Mutations in a minibinder against a Haloferacales winged helix-turn-helix protein

A tryptophan on one of the target's helices was the landmark of this site, offering its broad ring to the binder. The target was a winged helix-turn-helix domain-containing protein from Haloferacales, and the binder was a 66-residue minibinder. All structures and outcomes here were computed, with predictions rather than assays deciding each comparison.

Target sequence: MQIPSQAELERFFGEDQAEEVQFLETVATWPSLRILEYLYANEPVTTGDLARGINMDMRDVKDRLEALEKQGVVSNHNGDWNTQSDKIQMTVRRGDDHIEISHVIGASSNPTDKSTKGIVSRLSRFLNPFQ

Starting binder: DNIEITQIMERDGSITLIQTPEDRRRFRAALIERLGPGYDPVKQRDQVQEVMADFFLKVLREALNN

The predicted pose of the binder on its target:
Amino acid sequence: MQIPSQAELERFFGEDQAEEVQFLETVATWPSLRILEYLYANEPVTTGDLARGINMDMRDVKDRLEALEKQGVVSNHNGDWNTQSDKIQMTVRRGDDHIEISHVIGASSNPTDKSTKGIVSRLSRFLNPFQ
Amino acid sequence: DNIEITQIMERDGSITLIQTPEDRRRFRAALIERLGPGYDPVKQRDQVQEVMADFFLKVLREALNN
């Protein structure tokens, strides 16, 4: 099953919701989750150390780290990668009349962590009376 | 079809919350298909996590196309 193109997503769901789908497709894939799990346990790390640690091709790791960086999930400082948050939550809901796709970025359950903001966006589809 | 599935990544580990009994059955079927009915979720943690991630994205793609 193939996702709609970016242009189709923007047409049907708007630009903000197309970006949300892109976030989930980028972050929720197993290679990205492996990277995040490794970073949580070992950060800061270089691209090379990460690739060796998860036994993944260095070019693929680099491309995925850059995609994650564009989504605001990781950052690079002088060759060292770190996560930007302690928690990422991603949700897909589909009811009879609507689809909700969202993510929330936040702190861990530790109350002394750096301040965080929940980022939640919703996708609502206007009800078609001929449905 | 009501669908609700949540993937949570934290420093202390990850969790997938599957709200409906139907989707829980589908996920269990996916585990059995890929890993066999006798799979060990402790010894095969990484494989289970991969099936979870694949299932989450499958649900996303179904929601977008229906």

In the starting model, the binder's second helix lay against that tryptophan, Trp30, and continued across target Ala28, Leu24 and Val21. The binder's first strand paired with the target strand running from Asp86 to Arg94. Each trial mutated the current lead, which at first was the starting design, and was compared with it.

In trial 1, the p.Asp1Ser/p.Arg11Ile variant was predicted to bind far less avidly than the current lead. Binder Asp1 had only grazed the target. Arg11, in the loop after the first strand, had formed salt bridges with target Glu43 and Asp86 and hydrogen bonds with Thr83 and the Tyr40 backbone. The variant could not be placed reliably. Isoleucine cannot supply those polar side-chain contacts, making it the likelier cause, although neither mutation was tested alone.

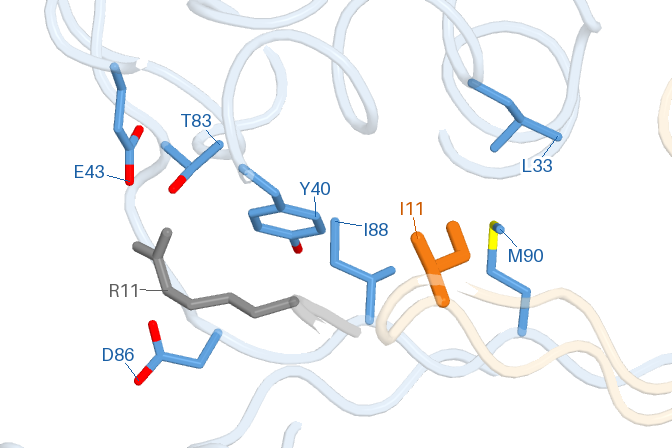
Binder p.Arg11Ile laid onto the earlier design's pose, with the old side chain gray, the new one orange and target residues, including Tyr40, Glu43 and Asp86, blue. Only one of the repeated predictions is pictured each time, with dashes for its possible hydrogen bonds; the text counts only contacts that most of the models share.

With p.Leu57Ser/p.Glu62Ile in trial 2, predicted affinity fell sharply. Leu57, on the binder's second helix, had rested against target Glu25, Ala28 and Thr29, whereas serine made only a hydrogen bond to the Ala28 backbone. Binder position 62 went from brushing target Met1 to having no stable contact. The small polar serine probably failed to make up for leucine's packing.

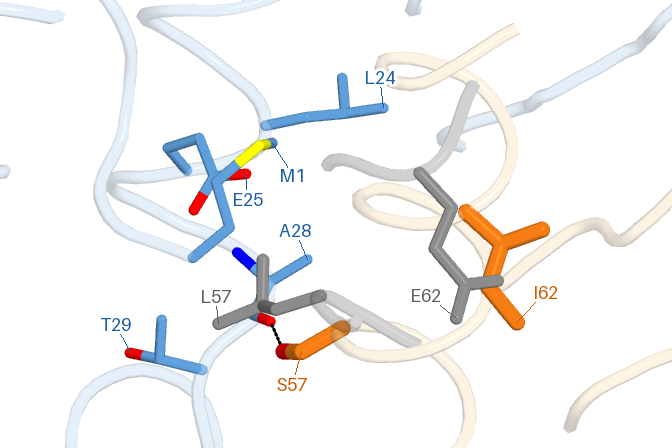
Binder p.Leu57Ser/p.Glu62Ile with target Met1, Glu25, Ala28 and Thr29.

With p.Ala63His in trial 3, the design ranked below the current lead in predicted binding. Near the end of the binder's second helix, histidine still touched target Arg94 and Ile99, but the backbone hydrogen bond to Arg94 disappeared. Binder Leu57 and Arg61 also lost some packing, suggesting that the larger ring disturbed the seating of the helix.

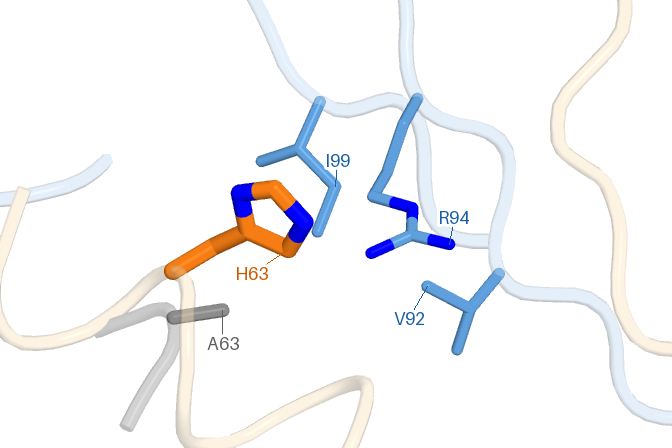
Binder p.Ala63His with target Val92, Arg94 and Ile99.

In trial 4, the p.Ala53Val variant was expected to bind less avidly than the current lead. The alanine, in the binder's second helix, had sat against target Trp30, while valine contacted Ala28 and Thr29 instead. A methyl group may have fitted beside the tryptophan better than a branched side chain could.

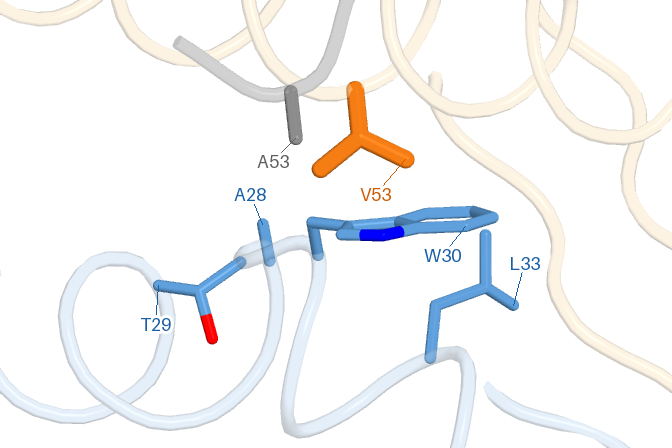
Binder p.Ala53Val with target Ala28, Thr29, Trp30 and Leu33.

With p.Ile3Leu/p.Arg61Lys in trial 5, modelled affinity stayed about where it was, and the current lead was kept. Leucine preserved the first strand's backbone pairing and packing with target Arg94. On the binder's second helix, lysine still lay against target Met1 and Ile3 but lacked arginine's salt bridge to Glu25. That bridge appeared dispensable, at least in this pair of conservative mutations.

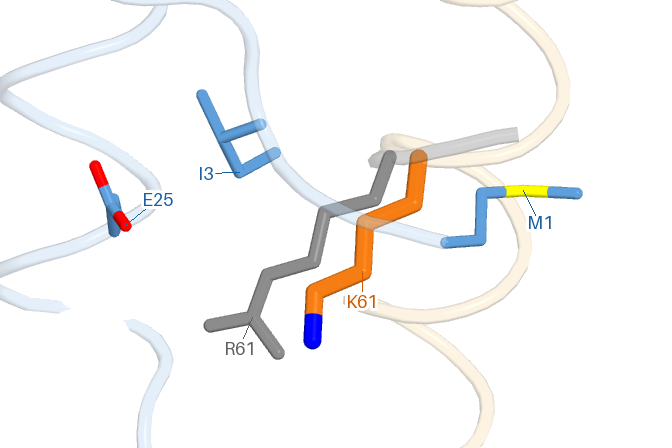
Binder p.Arg61Lys with target Met1, Ile3 and Glu25.

With p.Ile8Leu in trial 6, the design was predicted to rank alongside the current lead, and it was not adopted. Both side chains at this first-strand position lay against target Lys87 and Gln89, so the exact branching seemed to matter little.

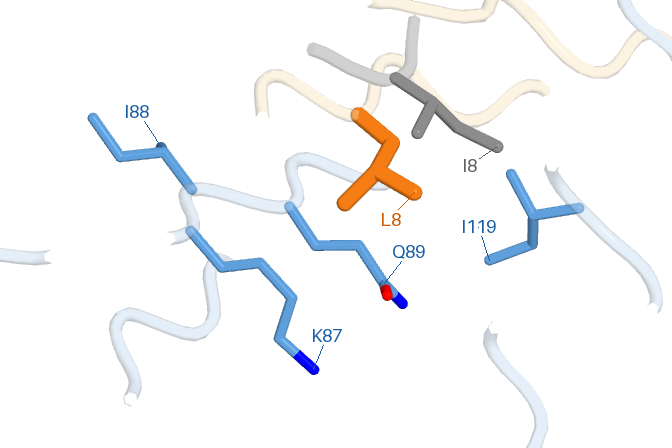
Binder p.Ile8Leu with target Lys87, Ile88, Gln89 and Ile119.

In trial 7, the p.Arg11Met/p.Glu50Leu variant was predicted to bind far less avidly than the current lead. Binder Glu50 had leaned on target Trp30 from the second helix, and the new contacts were unknown because no dependable bound arrangement emerged. Methionine has much of arginine's reach but no charge, so the loss of pairing with target Glu43 and Asp86 was again a plausible cause.

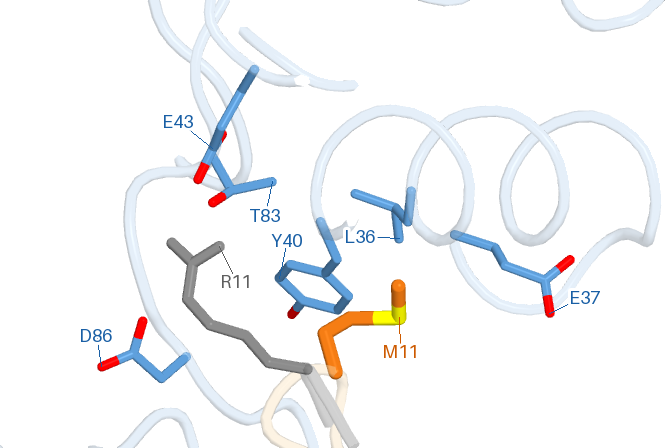
Binder p.Arg11Met laid onto the earlier design's pose, with target Tyr40, Glu43, Thr83 and Asp86.

With p.Thr6Ile/p.Phe56Arg in trial 8, computed affinity dropped steeply. Thr6 in the binder's first strand had hydrogen-bonded to target Thr91, and Phe56 in its second helix had nestled among target Leu24, Ala28, Met90 and Val92. The variant's position on the target was uncertain. Removing the hydroxyl and introducing a charge at a hydrophobic patch could both have contributed.

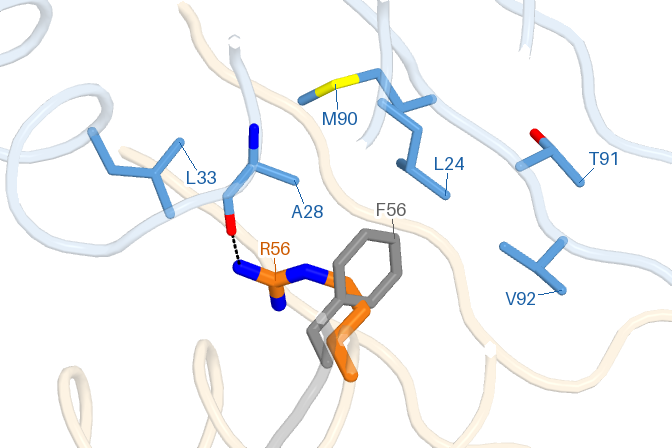
Binder p.Phe56Arg with target Leu24, Ala28, Met90 and Val92.

With p.Arg11Leu/p.Ala53Leu in trial 9, the design ranked far below the current lead in predicted binding. The model gave no trustworthy contacts, but earlier trials cast suspicion on both mutations. Leucine at binder position 11 offered no charge to the target's acidic residues, and at position 53 it added bulk beside target Trp30, where even valine had been unfavorable.

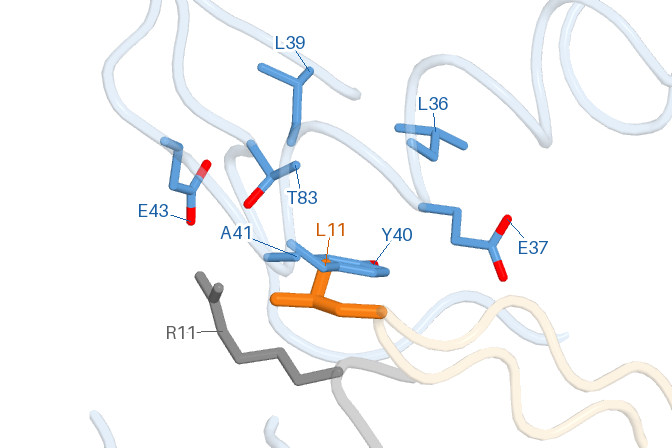
Binder p.Arg11Leu laid onto the earlier design's pose, with target Tyr40, Glu43 and Thr83.

In trial 10, the p.Glu4Asp/p.Val59Ala variant was predicted to bind more avidly, and it became the current lead. The shorter acid in the binder's first strand kept its packing and salt bridge with target Arg93. Position 59 in the second helix only skimmed target Val92, before and after. Elsewhere, binder Ile3 gained contact with target Val92, and binder Leu60 with target Ile3. Smaller side chains may have let the surfaces settle together, but the contacts did not show which mutation helped.

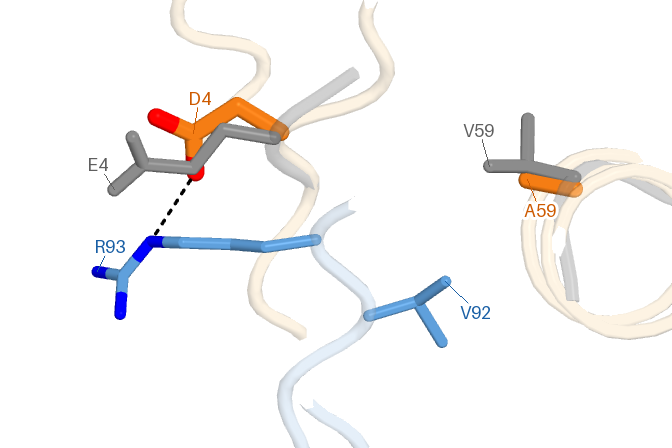
Binder p.Glu4Asp/p.Val59Ala with target Val92 and Arg93.

With p.Ile3Ala/p.Glu10Leu in trial 11, predicted affinity fell a long way. At the start of the binder's first strand, alanine kept the backbone hydrogen bond to target Arg94 but lost isoleucine's packing against Val92 and Arg94. At the other end, leucine touched target Lys87 as glutamate had. Either the lost packing or the removal of an acid beside that lysine could have been responsible.

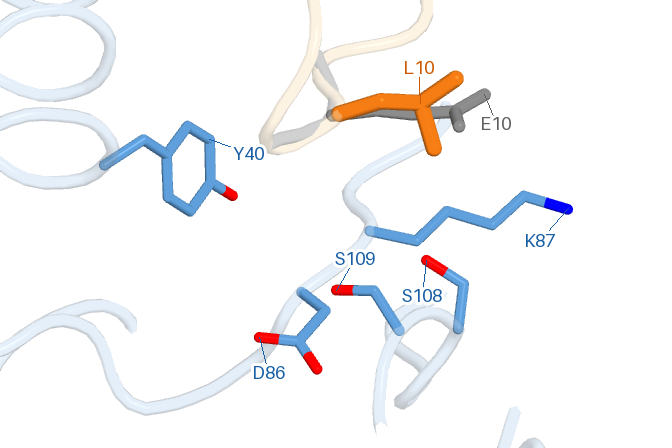
Binder p.Glu10Leu with target Tyr40, Asp86, Lys87 and Ser108.

With p.Ile3Asn/p.Arg61Trp in trial 12, the design was expected to rank far below the current lead as a binder. Asparagine stayed against target Arg94 and hydrogen-bonded to its backbone, but no longer reached Val92. Tryptophan covered target Met1, Gln2 and Ile3, giving up the salt bridge to Glu25. Since trial 5 had tolerated losing that bridge, polarity at binder position 3 or bulk at 61 seemed a better explanation.

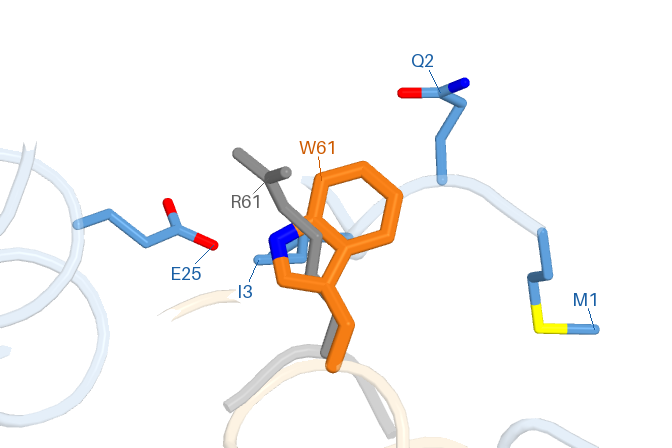
Binder p.Arg61Trp with target Met1, Gln2, Ile3 and Glu25.

In trial 13, the p.Ile5Phe/p.Asp46Val variant was predicted to bind much less avidly than the current lead. Binder Ile5 had paired through its backbone with target Val92, and binder Asp46, early in the second helix, had touched target Trp30. Phenylalanine might have crowded the paired strands, or valine might have suited the helix poorly, but without a credible model of the complex the cause stayed open.

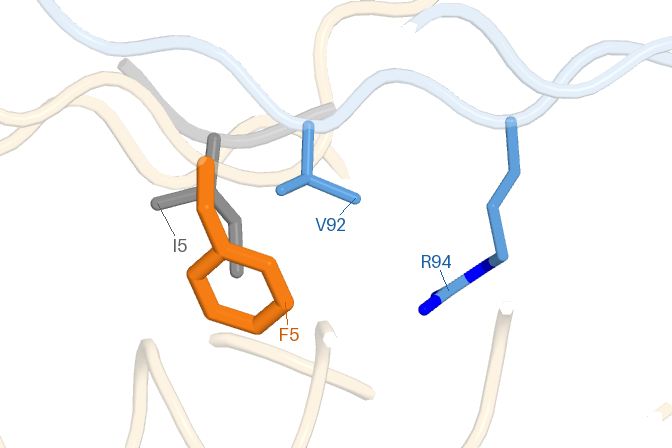
Binder p.Ile5Phe with target Val92 and Arg94.

With p.Ile8Val in trial 14, computed affinity was essentially unchanged, and isoleucine was retained. Valine kept the contacts with target Lys87 and Gln89. As with leucine, this strand position appeared to accept an aliphatic side chain of a different shape.

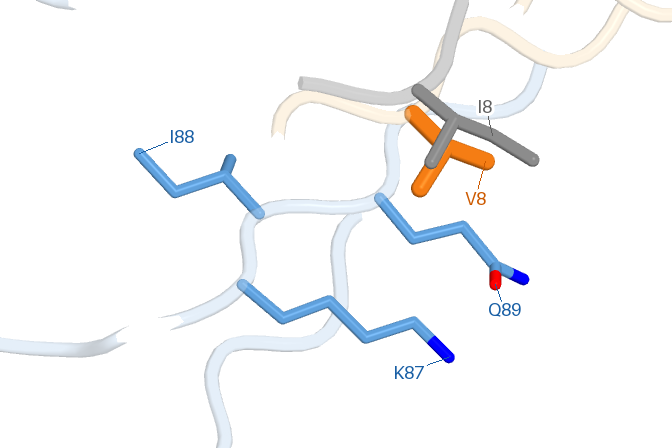
Binder p.Ile8Val with target Lys87, Ile88 and Gln89.

With p.Glu10Tyr/p.Phe56Val in trial 15, the design ranked far below the current lead in modelled binding, and its placement was unreliable. Valine was hydrophobic but probably too small to span target Leu24, Ala28, Met90 and Val92 as phenylalanine had. Tyrosine also removed the acid beside target Lys87, so the loss could not be assigned to binder position 56 alone.

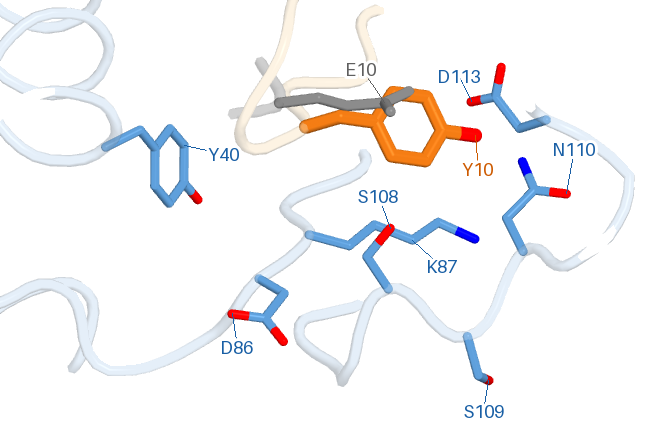
Binder p.Glu10Tyr with target Tyr40, Asp86, Lys87 and Ser108.

In trial 16, the p.Gln7Met variant was expected to bind more avidly, and it replaced the current lead. This first-strand residue kept its backbone pairing with target Met90, while its packing moved from Met90 to Ala28 and Leu33. Binder Met9 also gained contact with target Leu36, and binder Ile15 with target Leu33. A flexible nonpolar side chain probably suited this hydrophobic surface better than glutamine's amide.

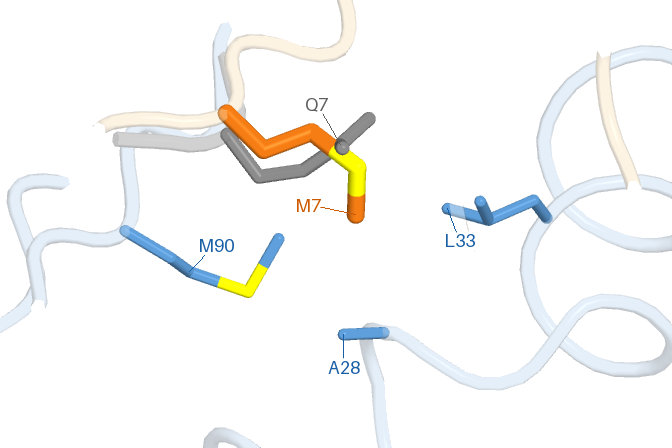
Binder p.Gln7Met with target Ala28, Leu33 and Met90.

With p.Gln19Met/p.Ala59Val in trial 17, predicted affinity rose, and both mutations passed into the current lead. Gln19 in the binder's second strand had scarcely reached target Ser121, whereas Met19 formed a backbone hydrogen bond with target Ile119. The restored binder Val59 now pressed against target Arg94, although binder Ala63 lost its hydrogen bond to that residue. Better strand pairing and helix packing could each have contributed.

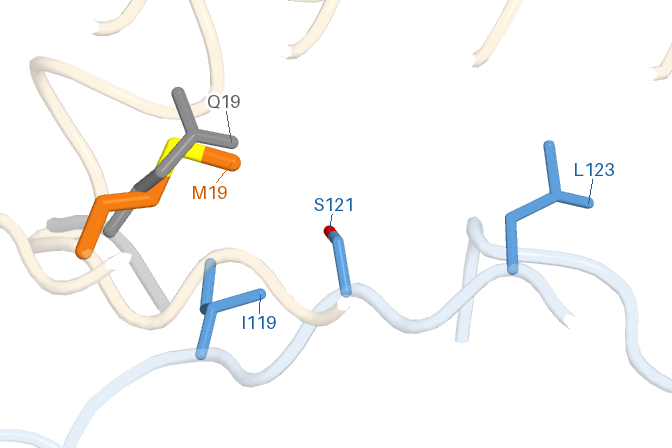
Binder p.Gln19Met with target Ile119, Ser121 and Leu123.

In trial 18, the p.Pro21Val/p.Asn65Gln variant was predicted to bind about as well as the current lead and was not carried forward. Valine in the binder's first helix lost proline's contact with target Ile119. Glutamine at the end of the second helix still touched target Met1 but lacked the hydrogen bond to the Gln2 backbone. These peripheral contacts appeared to add little.

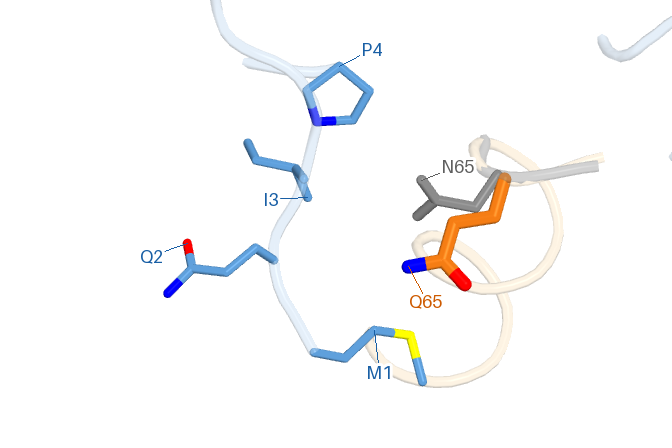
Binder p.Asn65Gln with target Met1, Gln2, Ile3 and Pro4.

The best design overall came from trial 17. It differed from the start by p.Glu4Asp/p.Gln7Met/p.Gln19Met, position 59 having returned to valine. It ranked far above the starting design in predicted binding, and its interface was modelled with confidence.

Final binder: DNIDITMIMERDGSITLIMTPEDRRRFRAALIERLGPGYDPVKQRDQVQEVMADFFLKVLREALNN

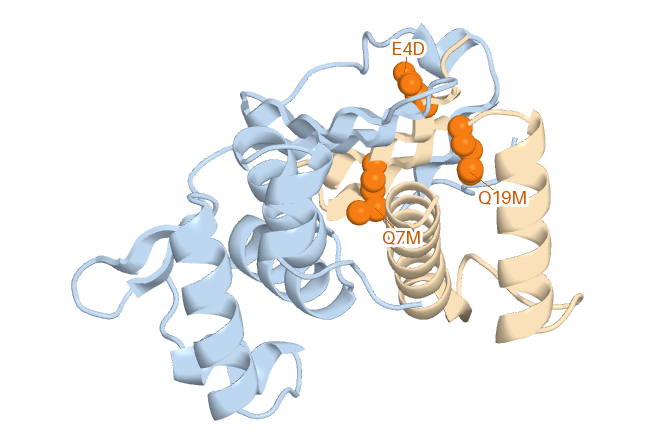
The whole final complex, with the target pale blue, the binder pale orange and the side chains that differ from the start as orange spheres.

The predictions favored a binder that paired its first strand with target Asp86 to Arg94 and its second with target Ile119 to Leu123, while laying a helix against Trp30. On the first strand they favored isoleucine or leucine at position 3, an acid at 4 facing target Arg93, and methionine at 7 reaching target Ala28 and Leu33. That methionine was the only gain traced to a single mutation, since binder Asp4 and Met19 each arrived with another change. Position 8 accepted isoleucine, leucine or valine. Beyond the strands, the favored binder kept Arg11 against target Glu43 and Asp86, the large hydrophobic Phe56 and Leu57 around target Ala28, and small alanines at 53 and 63.

The predictions argued most directly against enlarging those alanines. On the less certain evidence of paired mutations, they also disfavored an uncharged residue at binder position 11, a small or charged one at 56, a small or polar one at 3 or 57, a bulky aromatic at 5 or 61, and removal of the acid at 10 or 46.